# Mutational analysis of a minibinder against a DUF4440 domain-containing protein

The target was a DUF4440 domain-containing protein.

Target sequence: MSARDESGRTIDQAEEAIQAAMRASDLAELDLLIADDLAFSGPDGAVVGKAADLEAHRTGATRFERIEETLRRTTETPEGGTTETTAVATVWNEGRWVDVSLRWVRDWRIIDGRWQVASGSVTILG

Starting binder sequence: SAAVWAWRGHLLLHRLKKVMKDDISPETRAKLEELKGRFEKVFKQLRENRARGDTSPAGVKEGAELIEELKALREEAAKVVYAAEDAVAAKRQ

In silico complex, binder last:
């Protein structure tokens, strides 16, 4: 039986929620879905914290017009779980929308009764 | 933040590589090749700095200097990439 947070979300429903929040740059929902001590690795291993990630969404430095997931692999553990997804995304970059294939790995935990991302990475596939 | 700038730079490098596959002038291609090399060098240095995990003042300063170099490179490259993409789009109209 898959673990559920206090709102009844499975880890896959949390993944759906964060992708939707990213597409909308929904700061309130992102704030709820991201752990305060987030350590998220970019393509070169540089680490993004929660404040920087939210600020990027707030200013429009990070914007997703489209995230079309093509694959997902979910692994659950007693402490939480991991989602690995690939997607075709349309991302705002330096004045233009750019189509790009991305892979996300998100390490999820239930914190304060909610699924929250504590770590992960993003890779540019092509 | 350092990671946000790296993300922006990697996306711009992706765009640069895409437009280099298109019908662009030899002059533009040469400039984009030069910029590509500079991006790859800065990103390699950033990865190496990150991997060492050096929290000393010298290690932190090195990382900050690389980010400033990346910011300047991104600013220069964005102009060239944007213009190249415009030129390609105009040909298709």
């Amino acid at each position: 039986m898959s673990a559920r947070d206090e709102s009844g979300r499975t880890i896959d429903q949390a993944e759906e929620a964060i992708q939707a929040a990213m597409r909308a740059s929904d700061l309130a929902e992102l704030d709820l879905l991201i752990a305060d001590d987030l350590a998220f690795s970019g393509p070169d291993g540089a680490v993004v914290g929660k404040a920087a990630d939210l600020e990027a969404h707030r200013t429009g430095a990070t914007r997703f017009e489209r995230i079309e997931e093509t694959l997902r692999r979910t692994t659950e553990t007693p402490e939480g779980g991991t989602t690995e997804t690939t997607a075709v995304a349309t991302v705002w970059n330096e004045g233009r929308w750019v189509d790009v294939s991305l892979r996300w790995v998100r390490d999820w935990r239930i914190i304060d009764g909610r699924w929250q991302v504590a770590s992960g990475s993003v890779t540019i596939l092509g | 933040s350092a990671a946000v700038w790296a993300w922006r730079g990697h996306l711009l490098l992706h765009r640069l590589k895409k437009v280099m596959k298109d019908d662009i002038s030899p002059e533009t291609r040469a400039k984009l090749e030069e910029l590509k090399g500079r991006f790859e060098k800065v990103f390699k240095q950033l990865r190496e700095n990150r991997a060492r995990g050096d929290t000393s003042p010298a290690g932190v300063k090195e990382g900050a200097e690389l980010i400033e170099e990346l910011k300047a490179l991104r600013e220069e490259a964005a102009k060239v990439v944007y213009a190249a993409e415009d030129a390609v789009a105009a040909k298709r109209q």

All complexes described here were modelled, and the binding outcomes were predicted from them rather than measured.

## Trial 1. H10→Q

H10, in the binder's first helix, lay against target P43 and D44. With H10→Q, predicted binding was weaker, and the starting design remained the incumbent. Glutamine kept target P43 but exchanged D44 for I124, and the binder shifted, rearranging contacts elsewhere. Losing the packing against D44 may have contributed.

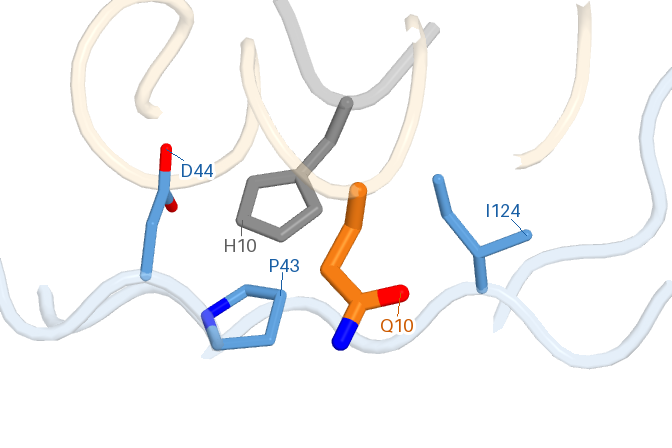
H10→Q, with the old side chain in gray, the new one in orange and target P43, D44 and I124 in blue. Here and below, any dashes link polar atoms that lie close in one sampled model; some don't hold up in repeat predictions, and the text doesn't count them.

## Trial 2. Y82→N

In the binder's third helix, Y82 rested on target R96 and hydrogen-bonded to it through its own backbone. Y82→N strengthened predicted binding and was carried forward. Asparagine still touched R96 and formed a hydrogen bond to the backbone of target E94, suggesting that a short amide suits this turn of the target. Elsewhere, binder R50 gained a hydrogen bond to the backbone of target D44, while binder E85 lost its salt bridge to R96.

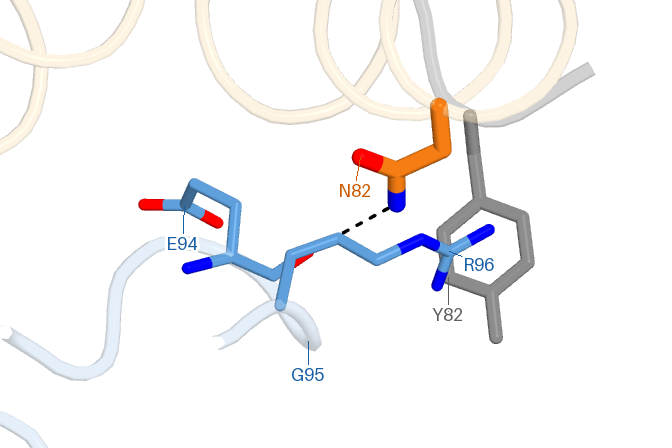
Y82→N beside target E94, G95 and R96.

## Trial 3. H10→T + N82→Q

This pair altered the binder's contacts with target P43 and D44 at position 10, and with E94 and R96 at position 82. By the model, the variant was far less likely to bind than the incumbent. Threonine traded target D44 for I124, and the longer glutamine lost the bond to the E94 backbone. Either loss could have mattered, but their effects were not separated.

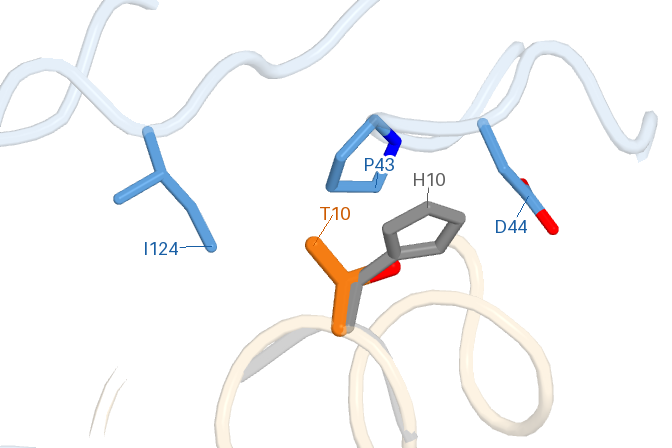
H10→T with target P43, D44 and I124.

## Trial 4. W5→D + H10→M

Binder W5 had no stable contact with the target, whereas H10 lay against target P43 and D44. Together, the mutations were expected to enhance affinity, and both joined N82 in the incumbent. Aspartate likewise made no lasting contact, methionine retained both loop partners, and binder V4 reached target A56. A flexible, nonpolar side chain may fit this loop well, although neither mutation was tested alone.

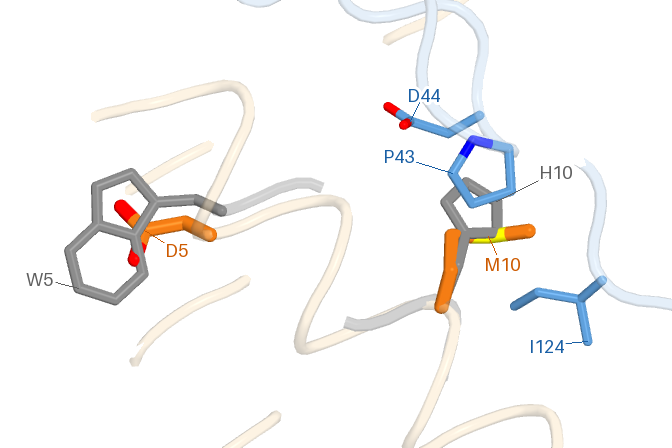
W5→D + H10→M with target P43, D44 and I124.

## Trial 5. H14→D + R74→W

Binder H14, in the first helix, touched target I124, while R74, in the third, formed a salt bridge with target E94. Predicted binding fell sharply when both were replaced. Aspartate still touched I124, but tryptophan only grazed E94. Plausible costs were the lost charge pair and the placement of a carboxylate against a hydrophobic residue.

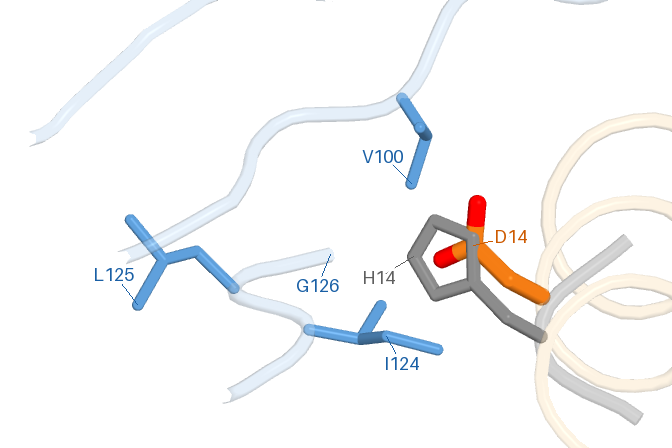
H14→D near target V100, I124, L125 and G126.

## Trial 6. H14→Y + E75→A

Binder H14 contacted target I124, and E75, in the third helix, had no steady partner on the target. The double mutation left predicted affinity about the same. Tyrosine spread across target V98, V100 and I124 and hydrogen-bonded to the D99 backbone. Binder L11, however, lost target V91, which may have offset these gains.

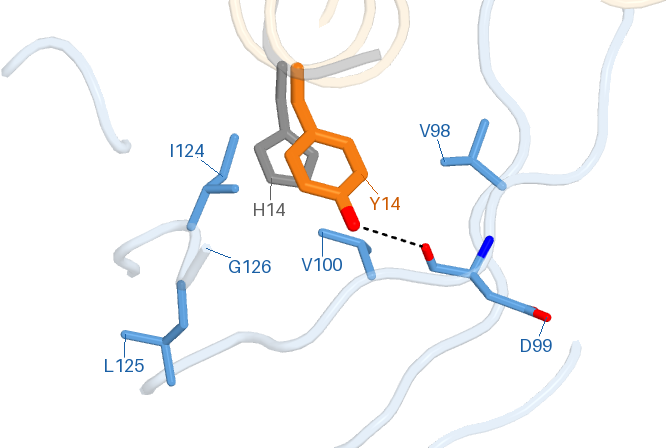
H14→Y among target V98, D99, V100, I124, L125 and G126.

## Trial 7. A3→G + L11→D

In the binder's first helix, A3 sat against target A46 and V48, and L11 nestled among target V91, N93, V100 and I124. The model rated the variant far less likely to bind and could not place it reliably, so no new contacts could be assigned. Burying a charge in the largely hydrophobic leucine site was probably costly, though glycine could also have removed packing and loosened the helix.

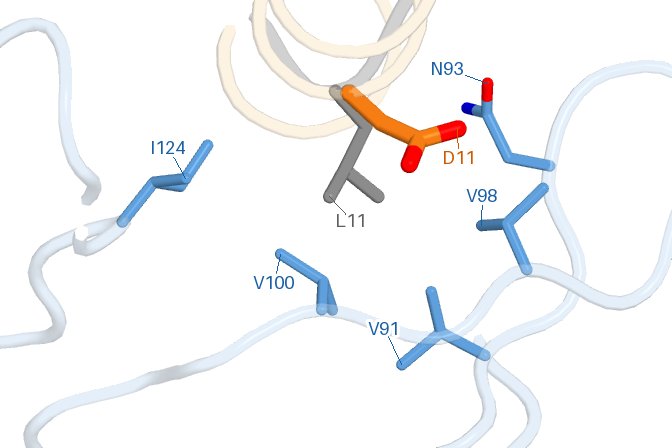
L11→D, with the variant superimposed on the incumbent's pose, near target V91, N93, V98, V100 and I124.

## Trial 8. H14→Y

Binder H14, which touched target I124, was changed to tyrosine on its own. Predicted binding was essentially unchanged. The ring again covered target V98, V100 and I124, and binder L11 again lost target V91. The larger side chain seemed to redistribute packing without improving it.

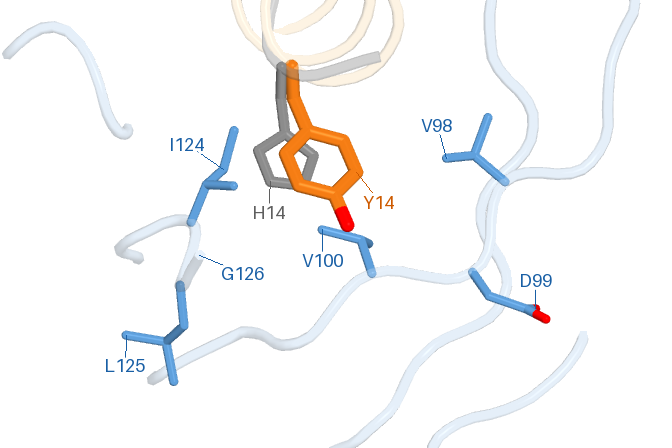
H14→Y beside target V98, D99, V100, I124, L125 and G126.

## Trial 9. L16→V

L16 belonged to the binder's first helix but made no persistent target contact. L16→V was expected to leave affinity much as it was. Valine also stayed clear of the target, probably explaining the tolerance despite some contact changes elsewhere. The incumbent kept its leucine.

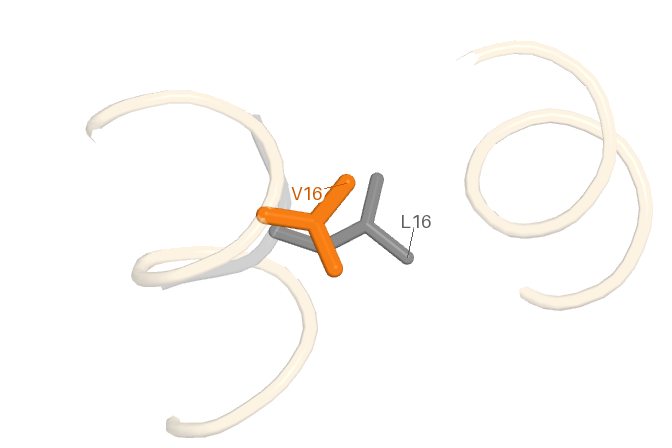
L16→V, with no target residue near enough to be drawn.

## Trial 10. R47→M + E85→Y

Binder R47, in the second helix, only brushed target D44, and E85, in the third, was similarly marginal at target R96. Replacing both was expected to reduce affinity. Methionine settled against D44, tyrosine found no stable partner, and binder R50 lost its bond to the D44 backbone. Each original residue was opposite in charge to its target neighbour, so longer-range attraction may have been lost as well.

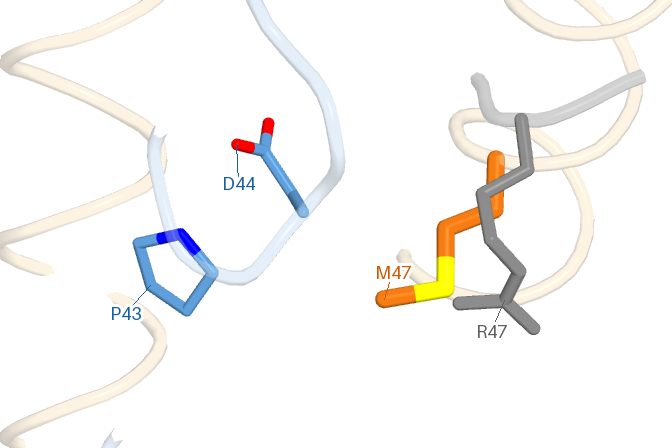
R47→M next to target P43 and D44.

## Trial 11. R15→N

R15, in the binder's first helix, hydrogen-bonded to both the backbone and side chain of target N93 and lay along N93, R96 and V98. Predicted binding was much weaker after R15→N. Only the V98 contact survived at this position. Asparagine, although able to form hydrogen bonds, was presumably too short to reproduce those of arginine.

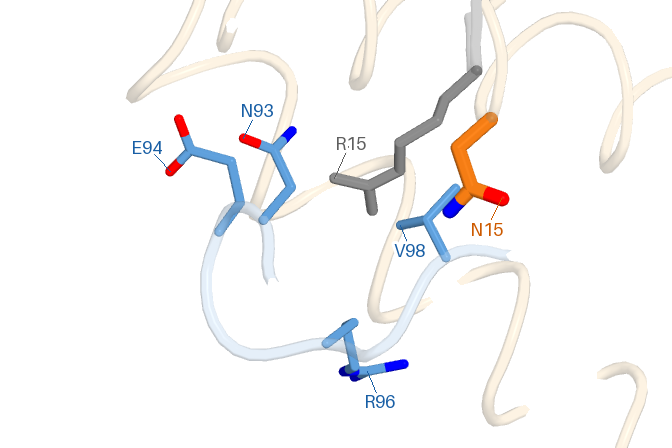
R15→N with target N93, E94, R96 and V98.

## Trial 12. M10→Q + N82→L

Binder M10 rested on target P43 and D44, while N82 engaged target R96 and the E94 backbone. By the model, the variant was about as likely to bind as the incumbent, which was retained. Glutamine kept both P43 and D44, unlike in trial 1, suggesting that its fit depended on the surrounding sequence. Leucine touched R96 but lost the hydrogen bonds made at position 82, while the backbone of binder L12 gained one to target N93. The bond to E94 was thus apparently dispensable in this combination.

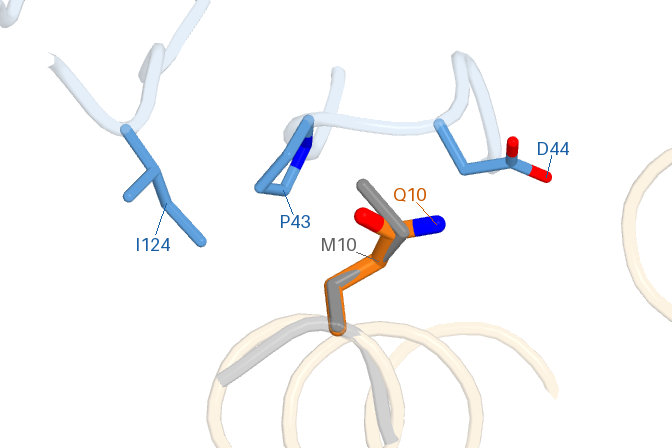
M10→Q near target P43, D44 and I124.

## Trial 13. E75→A

Binder E75, which lacked a steady target contact, was replaced alone. Predicted affinity hardly moved. Alanine made no stable contact either, and the rest of the interface was preserved, consistent with a position that contributes little to recognition.

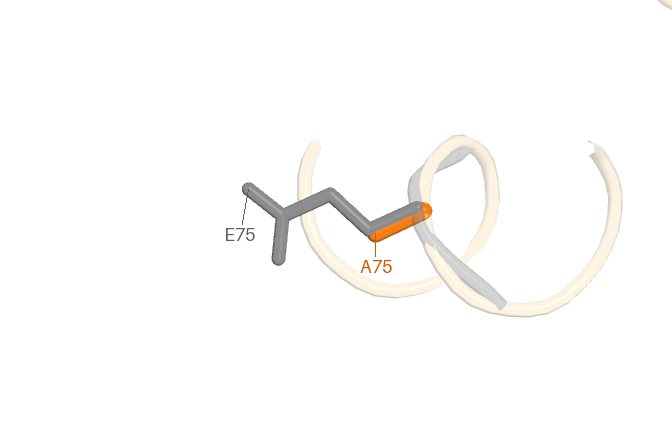
E75→A, with no target residue close enough to appear.

## Trial 14. A6→I + R8→K

In the binder's first helix, A6 skimmed target D44 and A46, while R8 formed a salt bridge with target E94 and bonded through its backbone to N93. The pair made no appreciable difference to predicted binding. Isoleucine met D44, and lysine kept the backbone bond and touched target A61 but lacked the salt bridge. The added packing may have compensated, or that bridge may have contributed little.

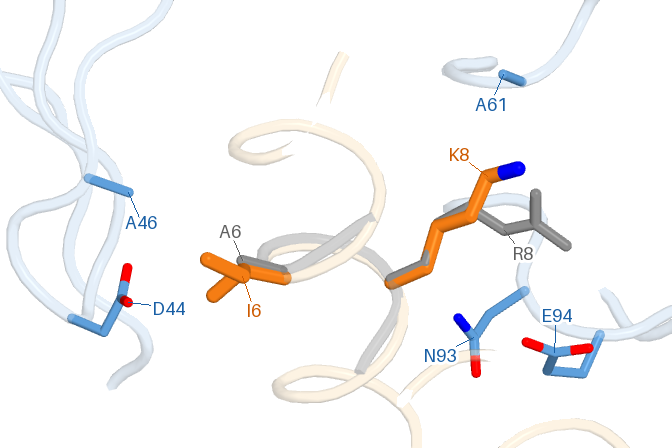
A6→I + R8→K with target D44, A46, A61, N93 and E94.

## Trial 15. V4→M + R15→E

Binder V4 touched target A56, and R15 hydrogen-bonded to target N93 while contacting R96 and V98. These mutations were expected to reduce affinity greatly. Methionine moved to target A61, and glutamate retained only V98. The resemblance to trial 11 pointed to the lost N93 bonds, although a contribution from V4→M could not be excluded.

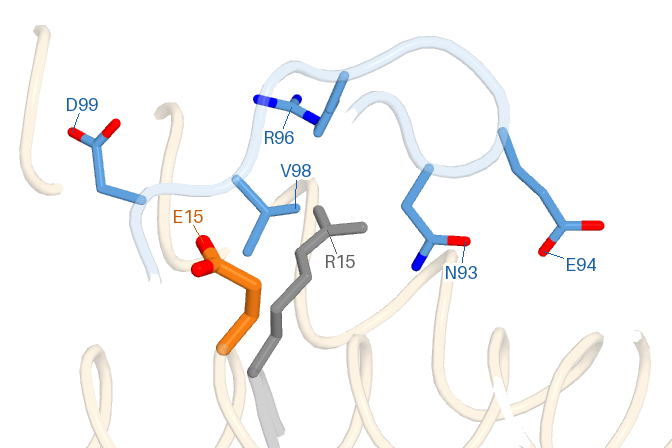
R15→E among target N93, E94, R96, V98 and D99.

## Trial 16. K18→N + N82→D

Binder K18, late in the first helix, lightly touched target D99, and N82 bonded to target R96 and the E94 backbone. Predicted binding was weaker with this pair. Position 18 remained marginal, while aspartate gained a salt bridge to R96 but lost the earlier hydrogen bonds. Since the leucine variant had tolerated their loss, an additional cost seemed likely, perhaps a negative charge near target E94 or the removal of a positive one near D99.

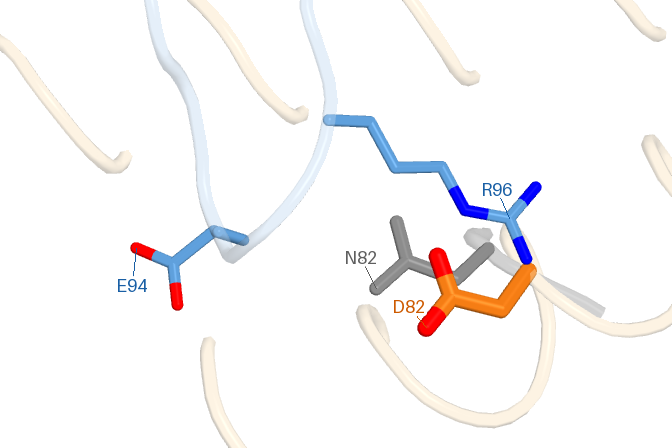
N82→D beside target E94 and R96.

## Trial 17. H14→M

Binder H14, in contact with target I124, was exchanged for methionine. Predicted binding stayed level with that of the incumbent. Methionine reached target V100, I124 and G126, while binder V4 lost target A56. As with tyrosine, wider contact here appeared to bring no net benefit.

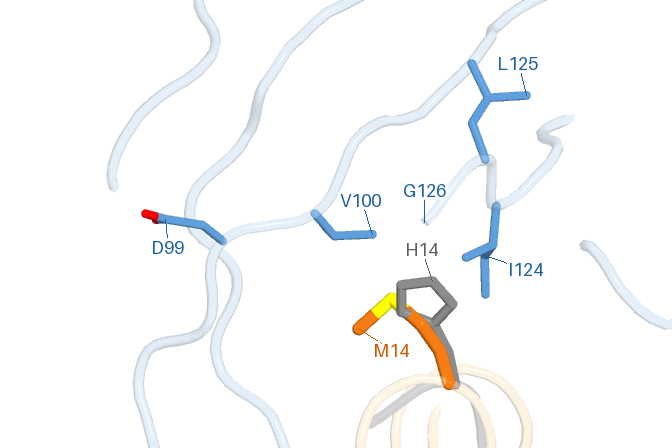
H14→M with target D99, V100, I124, L125 and G126.

## The final design and the preferences of the target

The best design was the incumbent established in trial 4, carrying W5→D + H10→M + Y82→N. Its predicted binding was far stronger than that of the starting design, and its interface was modelled with confidence.

Final binder sequence: SAAVDAWRGMLLLHRLKKVMKDDISPETRAKLEELKGRFEKVFKQLRENRARGDTSPAGVKEGAELIEELKALREEAAKVVNAAEDAVAAKRQ

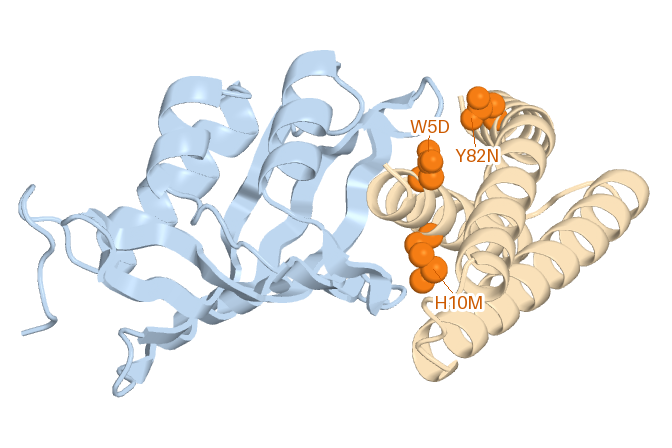
The final complex, with the target in pale blue, the binder in pale orange and side chains that differ from the start as orange spheres.

The predictions favored a first helix that combines hydrophobic packing with a long hydrogen-bond donor. Binder L11 occupied the site formed by target V91, N93, V100 and I124, and binder W7, which was never varied, covered target P43, L102 and V122. Arginine at position 15, bonded to target N93, had the clearest individual support. Position 10 appeared best served by a side chain spanning target P43 and D44, as methionine did. In the third helix, asparagine at position 82 was preferred to tyrosine, with leucine tolerated in one combination, and binder R74 and D86 complemented the charges of target E94 and R96.

The predictions argued against shortening R15. They also disfavored variants with aspartate at binder positions 11, 14 or 82, or with R74 or the R47 and E85 pair made neutral, although that evidence came from paired mutations. Larger uncharged residues at position 14 and smaller ones at positions 16 and 75 were tolerated but offered no predicted gain.